The target was replication factor A protein 3 from Lipomycetaceae.

Target sequence: MNADGICPRVNAQYLKPYTESVVRLIGRVTQVNGDTAILDAAGSVTVHSTRDLVFTEGQIFEITGRVNADLSVKALDGINHGSDGNMDNVNKMVELVQRHKAFYYNI

Starting nanobody, numbered sequentially along the chain: QVQLAESGGGLVQPGGSLRLSCSASGGNERILEMGWYRQAPGKQRELVASIENTEKGPTNYADSVKGRFTISRDNVEKRVYLEMNNLKPEDTAVYYCNAVVRYHQYWGQGTQVTVSS

Modelled complex:
């Protein structure tokens, strides 16, 4: 039995339990190389896209994507939140929800 | 709220074929991806195949099914298909349709595929 639900919020430290799953990832772009970007989300996460996402260094993106076996993320959708966000607060939120994931994600 | 309906499961001998179908209805959210996962008794649910809802329609397959399974979609009907060929006993599982939108994903109730020698 699986319930429909919100995609889990992750960062670099919480990717492994979600391999082959769709997640939400918020991180700051630190490097762009073609269709691939490195995002800082309490660690480096490689994000791939074949969509019309334009990654820009320094910007915070919110990615809906699938976690690959190598812990990279294939982006299905992305939102550019600009450069002025607070990644410390984002990472604290991810820690909270992941430490209480049974409550937040009905698992 | 998106609702998913699967069909096409059943009992088949090794080497046989099945075609799974899944239709999505309801909801106002743009579907980003649809796909199939499976879960065998005592195992974690695993991705089988997915297809993105874009003009290029990129697909992704589990290594264990590459070359044997083919996913396809019909965007007009919000429907995906899984052609399963050369089935093996290890393909025995409940197969779940999945649809992804920006912040949520949806699951079907599952369809049993049994491959017995």
């Amino acid at each position: 039995m699986n319930a429909d639900g919100i995609c889990p919020r992750v960062n670099a430290q919480y990717l492994k339990p979600y391999t082959e799953s769709v997640v939400r990832l918020i991180g700051r772009v630190t490097q762009v190389n073609g269709d691939t970007a490195i995002l800082d989300a309490a660690g480096s996460v490689t994000v791939h896209s074949t969509r019309d996402l334009v990654f820009t260094e320094g910007q915070i993106f919110e990615i809906t994507g699938r976690v690959n076996a190598d812990l990279s993320v294939k982006a299905l959708d992305g939102i550019n939140h600009g450069s002025d966000g607070n990644m410390d607060n984002v990472n604290k939120m991810v820690e909270l929800v992941q430490r209480h994931k049974a409550f937040y994600y009905n698992i | 709220q998106v609702q998913l309906a699967e069909s096409g499961g059943g009992l088949v001998q090794p080497g046989g074929s099945l075609r799974l179908s899944c239709s999505a209805s309801g909801g106002n959210e743009r579907i980003l991806e649809m796909g199939w996962y499976r879960q065998a008794p005592g195992k974690q649910r695993e991705l089988v195949a997915s297809i993105e809802n874009t003009e290029k329609g990129p697909t992704n397959y589990a290594d264990s099914v590459k070359g044997r399974f083919t996913i396809s979609r019909d965007n007009v009907e919000k429907r995906v298909y899984l052609e399963m060929n050369n089935l093996k006993p290890e393909d025995t599982a409940v197969y779940y349709c999945n649809a992804v939108v920006r912040y949520h994903q949806y699951w079907g109730q599952g369809t049993q595929v049994t491959v017995s020698s």

All structures and outcomes were computed, not measured, with each effect judged by comparing predicted interfaces.

Glu52 to Leu, in the binder's CDR2, ranked worse than the starting design, which remained the baseline. The glutamate had formed salt bridges with target Arg51 and Lys74 and rested against target Leu76. Leucine kept only the Leu76 contact, so it probably gave up electrostatic attraction for nothing in return.

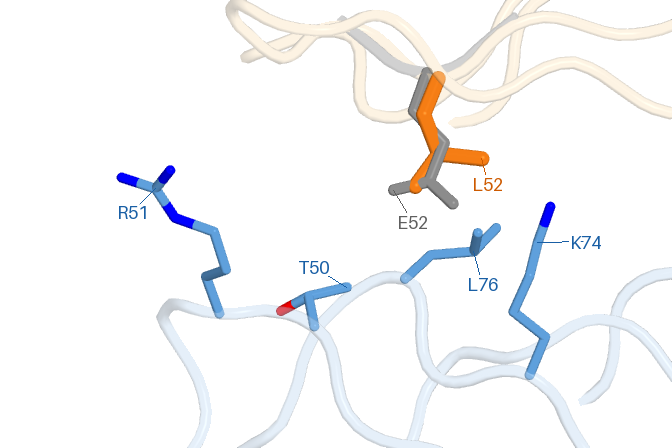
Glu52 to Leu near target Arg51, Lys74 and Leu76, with the old side chain gray, the new one orange and target residues blue. The close-ups each come from a single predicted structure, whose polar contacts are dashed; the description keeps to bonds found in a majority of the models.

Leu32 to Tyr, in CDR1, was predicted to destabilize the complex. Both side chains lay against target Leu76 and Asp77, and tyrosine added a hydrogen bond to Asp77. However, backbone hydrogen bonds from position 32 to target Arg51 and from binder Trp107 to target Asp4 disappeared. The larger ring may have shifted the binder enough to outweigh the new polar contacts here and elsewhere.

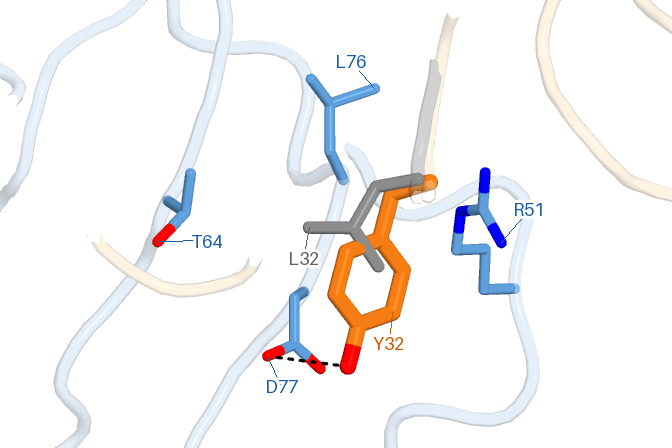
Leu32 to Tyr beside target Arg51, Leu76 and Asp77.

Pairing Leu32 to Glu with Glu33 to Leu also ranked worse. Glu32 put a negative charge beside target Asp77 and lost the hold on target Arg51 and Leu76. Leu33 still touched Leu76 but could not keep the salt bridge to target Arg66, which also lost contact with binder Tyr37 and Leu47. Either mutation could have been responsible.

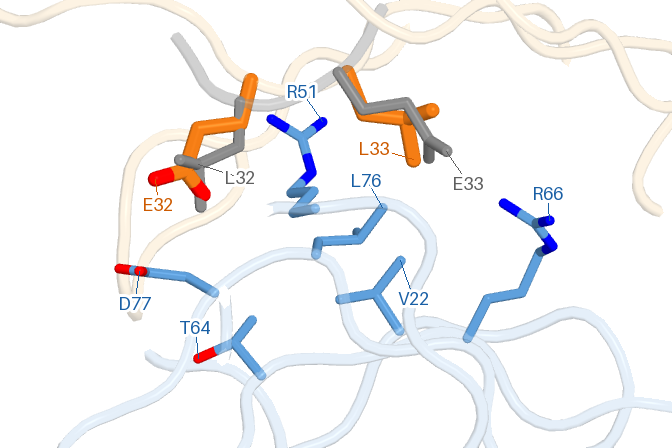
Leu32 to Glu and Glu33 to Leu near target Arg66, Leu76 and Asp77.

Tyr106 to Phe, in CDR3, left the ranking about the same and was not kept. Either ring leaned against target Asp4, suggesting that the hydroxyl contributed little.

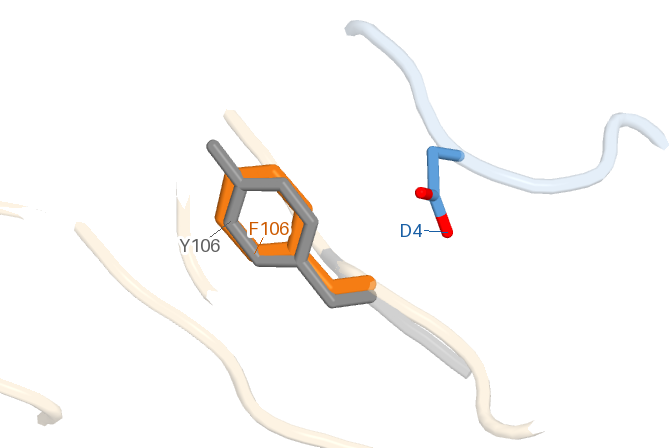
Tyr106 to Phe beside target Asp4.

With Arg102 to Lys, in CDR3, the model made binding less likely. Lysine preserved the backbone hydrogen bond to target Thr64 and the contact with target Ile79, but lost the salt bridge to target Asp77. Positive charge alone was apparently insufficient without arginine's longer reach and broad guanidinium group.

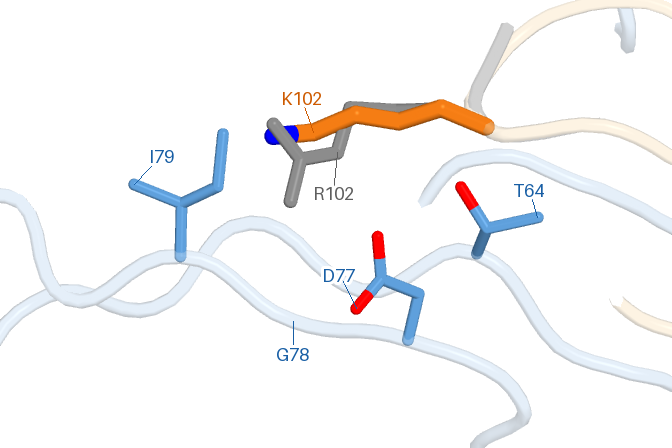
Arg102 to Lys near target Thr64, Asp77 and Ile79.

Val101 to Thr together with Gln105 to Glu, both in CDR3, ranked better and became the baseline. Position 101 only grazed the target before and after. Glu105 retained the backbone hydrogen bond to target Gly5, traded contact with target Cys7 for Val22, and formed a salt bridge with target Arg66. Binder Glu33 also gained one with target Lys74, while framework Tyr37 and Leu47 lost contacts. The new charge pairing was a plausible cause, though neither mutation was tested alone.

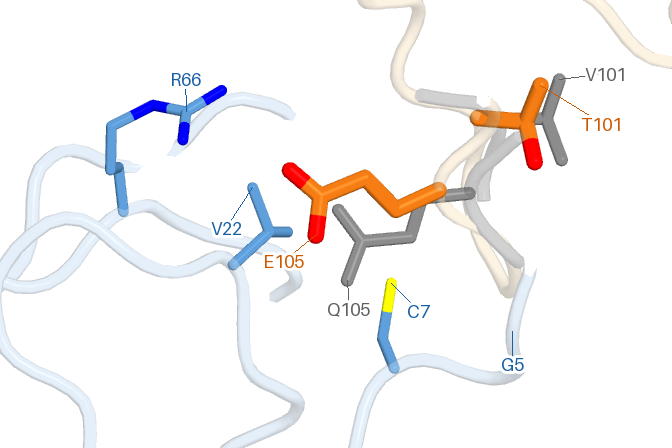
Gln105 to Glu and Val101 to Thr, with target Gly5, Cys7, Val22 and Arg66.

Leu32 to Asn combined with Thr101 to Trp was predicted to destabilize the complex greatly. The polar asparagine scarcely reached target Arg51, Leu76 and Asp77, which leucine had engaged, and tryptophan found no stable partner. The salt bridges from binder Arg102 and Glu105 also vanished, suggesting a disturbance spreading through CDR3.

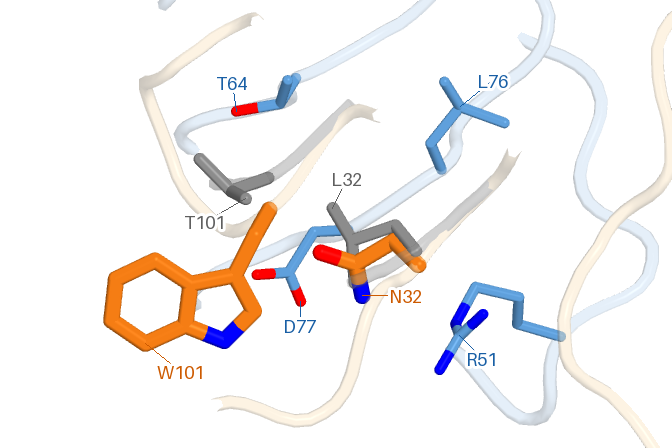
Leu32 to Asn and Thr101 to Trp, with target Arg51, Thr64, Leu76 and Asp77.

Glu52 to Phe with Tyr106 to Gln ranked level with the baseline and was set aside. Phe52 gave up the salt bridges to target Arg51 and Lys74 and a hydrogen bond to target Thr50, lying against Thr50 and Leu76 instead. Gln106 only brushed target Asp4 and Gly5, and binder Leu32 and Trp107 lost backbone hydrogen bonds. The ring may have compensated where leucine could not, but the contacts did not fully explain the tie.

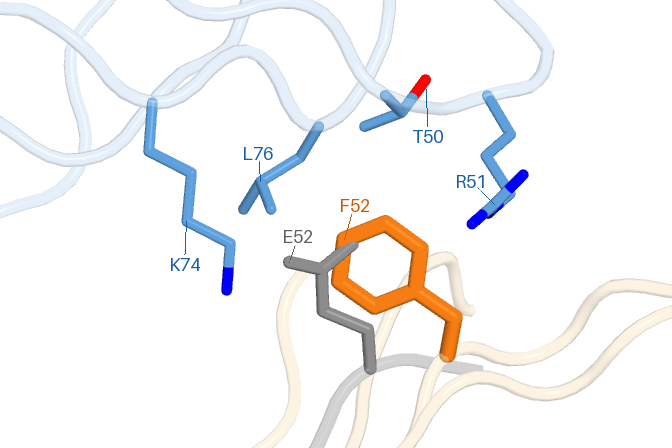
Glu52 to Phe among target Thr50, Arg51, Lys74 and Leu76.

Glu52 to Asp plus Tyr103 to Ser made binding neither more nor less likely by the model, so the baseline stood. The shorter acid still paired with target Arg51 and Lys74. In CDR3, Ser103 lost tyrosine's contact with target Arg24 but kept the backbone hydrogen bond to target Cys7, which seemed to matter more than the ring.

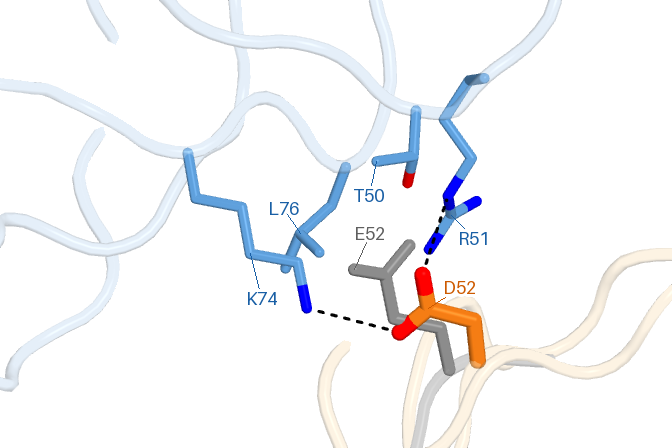
Glu52 to Asp near target Arg51 and Lys74.

The mutant carrying Arg102 to Ile and Tyr106 to Phe ranked far worse. Isoleucine kept the backbone bond to target Thr64 but lost both the Asp77 salt bridge and the Ile79 contact. Phe106 still touched target Asp4 and had been neutral on the earlier baseline, which pointed to the missing arginine.

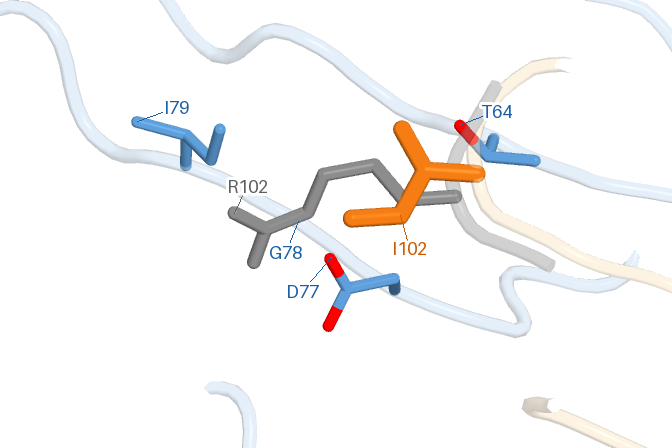
Arg102 to Ile near target Thr64, Asp77 and Ile79.

Val100 to Ile and Tyr103 to Gly, both in CDR3, together lowered the predicted likelihood of binding. Ile100 touched target Val22 but no longer Leu76, while Gly103 kept the bond to target Cys7 and lost Arg24. Salt bridges from binder Glu33 to target Lys74 and binder Glu105 to target Arg66 broke as well. Crowding by isoleucine or added flexibility from glycine could have unsettled the loop.

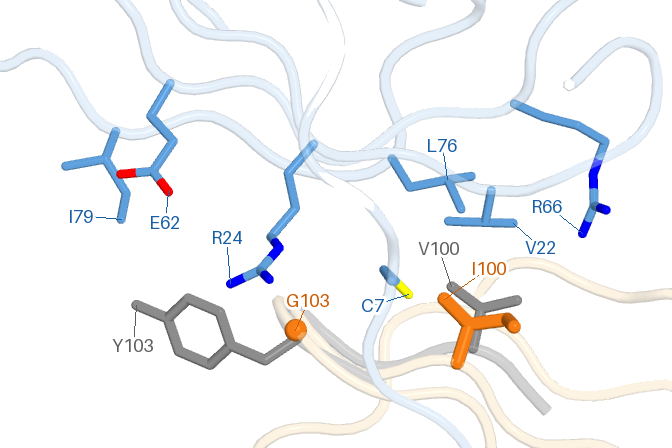
Val100 to Ile and Tyr103 to Gly, with target Cys7, Val22, Arg24 and Leu76.

Lys56 to Arg, in CDR2, had no clear effect on the ranking and was dropped. Lysine had made no lasting contact, whereas arginine donated a hydrogen bond to the backbone of target Thr50. Such a peripheral bond may barely repay the cost of ordering a flexible side chain.

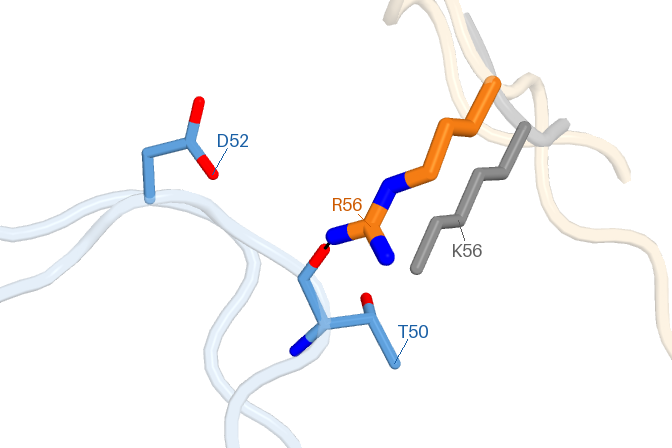
Lys56 to Arg near target Thr50 and Asp52.

Asn53 to Trp, in CDR2, along with Val100 to Met made the binder far less likely to bind, by the model. Asn53 had skimmed target Arg51, and Val100 had sat against target Val22 and Leu76. The mutant could not be placed reliably on the target, so although both mutations added bulk, no particular clash could be blamed.

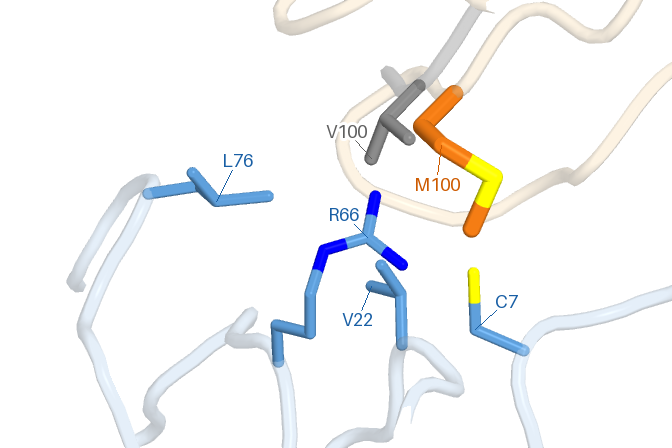
Val100 to Met near target Val22, Arg66 and Leu76.

Val100 to Ala was predicted to stabilize the complex and gave a new baseline. Alanine kept the contact with target Val22 and let go of Leu76, while binder Tyr37 came to rest against target Glu20. A smaller side chain perhaps let the surfaces settle together, consistent with the poorer mutants containing isoleucine or methionine here.

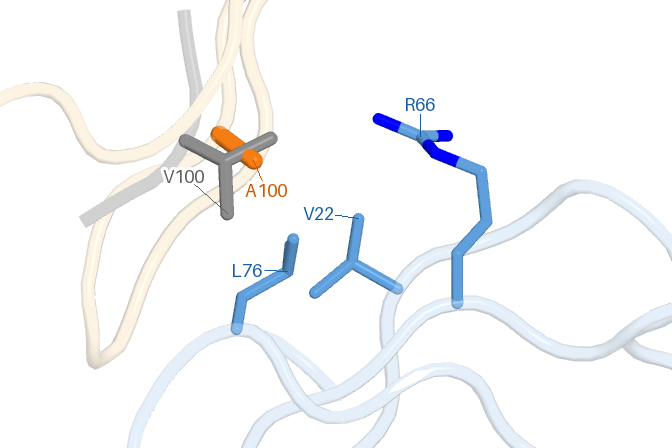
Val100 to Ala near target Val22, Arg66 and Leu76.

Lys56 to Arg with Tyr103 to Arg ranked about the same and was not carried forward. Arg56 made only glancing contact with target Thr50. Arg103 replaced the ring's contact with target Arg24 by a nearby like charge, yet the backbone bond to target Cys7 survived, again suggesting a tolerant position.

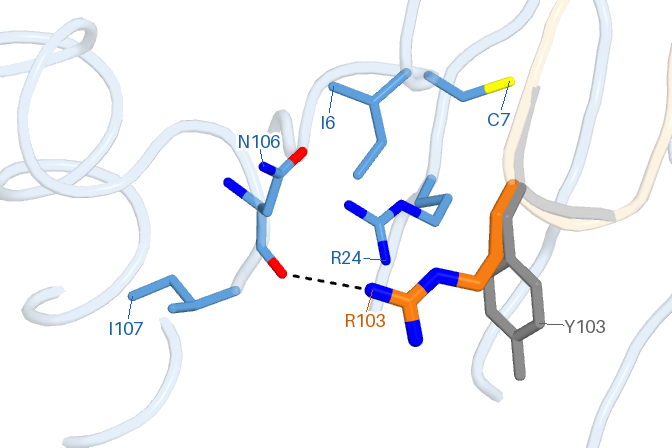
Tyr103 to Arg near target Ile6, Cys7 and Arg24.

Glu105 to Asp ranked below the baseline. Aspartate kept the backbone bond to target Gly5 and still touched target Val22, but lost the hydrogen bond to Val22's backbone and the salt bridge to target Arg66. With the charge unchanged, the likely problem was a side chain one methylene too short.

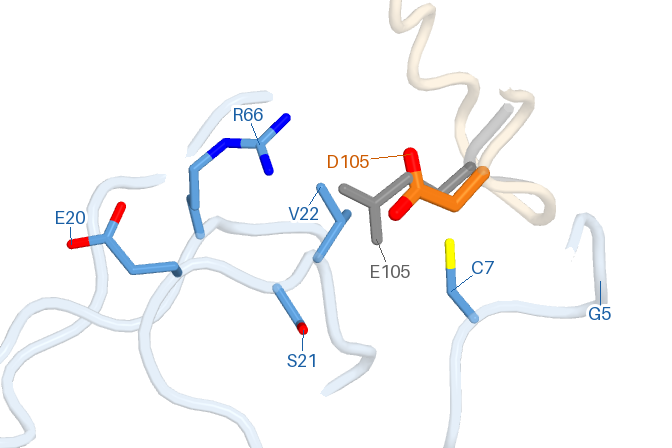
Glu105 to Asp near target Gly5, Val22 and Arg66.

Tyr103 to Arg together with His104 to Gly, in CDR3, ranked better and was kept. Arg103 gave up tyrosine's contact with target Arg24 but formed backbone hydrogen bonds with target Ile6 as well as Cys7. Gly104 made only faint contacts where histidine had pressed against target Gly5 and Ile6. Binder Arg102 moved its backbone bond from target Thr64 to Arg24, and Ala100 left target Val22. Since Arg103 had brought no gain alongside Arg56, glycine may have let the loop reseat, but it was never tested alone.

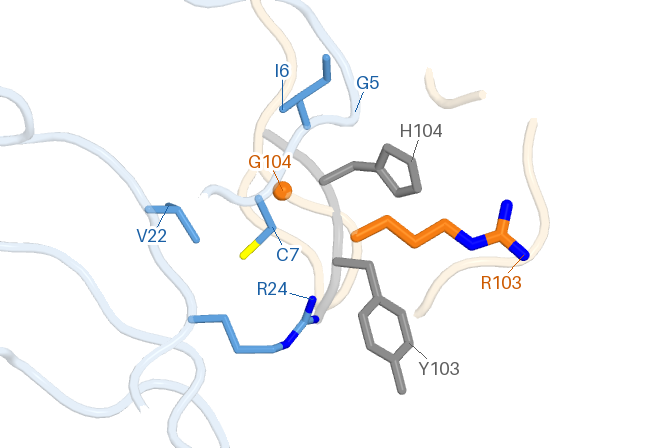
Tyr103 to Arg and His104 to Gly, with target Gly5, Ile6, Cys7 and Arg24.

This mutant was the best overall, ranking far better than the start with a confidently predicted interface. It carried Val100 to Ala, Val101 to Thr, Tyr103 to Arg, His104 to Gly and Gln105 to Glu, all in CDR3.

Final sequence: QVQLAESGGGLVQPGGSLRLSCSASGGNERILEMGWYRQAPGKQRELVASIENTEKGPTNYADSVKGRFTISRDNVEKRVYLEMNNLKPEDTAVYYCNAATRRGEYWGQGTQVTVSS

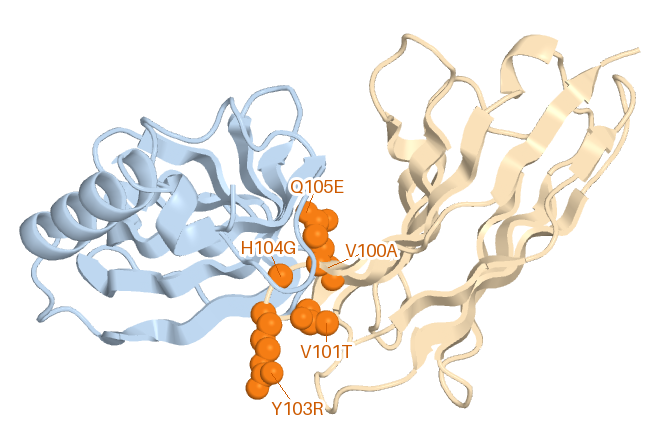
The final complex, with the target pale blue, the binder pale orange and side chains that differ from the start as orange spheres.

The predictions favored a binder whose CDR3 backbone, at positions 103 and 105, bonded to target Gly5 through Cys7, with charged side chains long enough to reach their partners: Arg102 for target Asp77 and Glu105 for target Arg66. Binder Glu33 and an acid at 52 complemented target Arg66, Lys74 and Arg51, although phenylalanine at 52 was tolerated in one combination. Leucine suited binder position 32, against target Leu76 and Asp77. Small residues were favored at 100 and probably 104, while 56, 103 and 106 accepted some variety. The changes to avoid were replacing Leu32 or Arg102, shortening Glu105, putting leucine at 52 and, less certainly, adding bulk at 53, 100 or 101.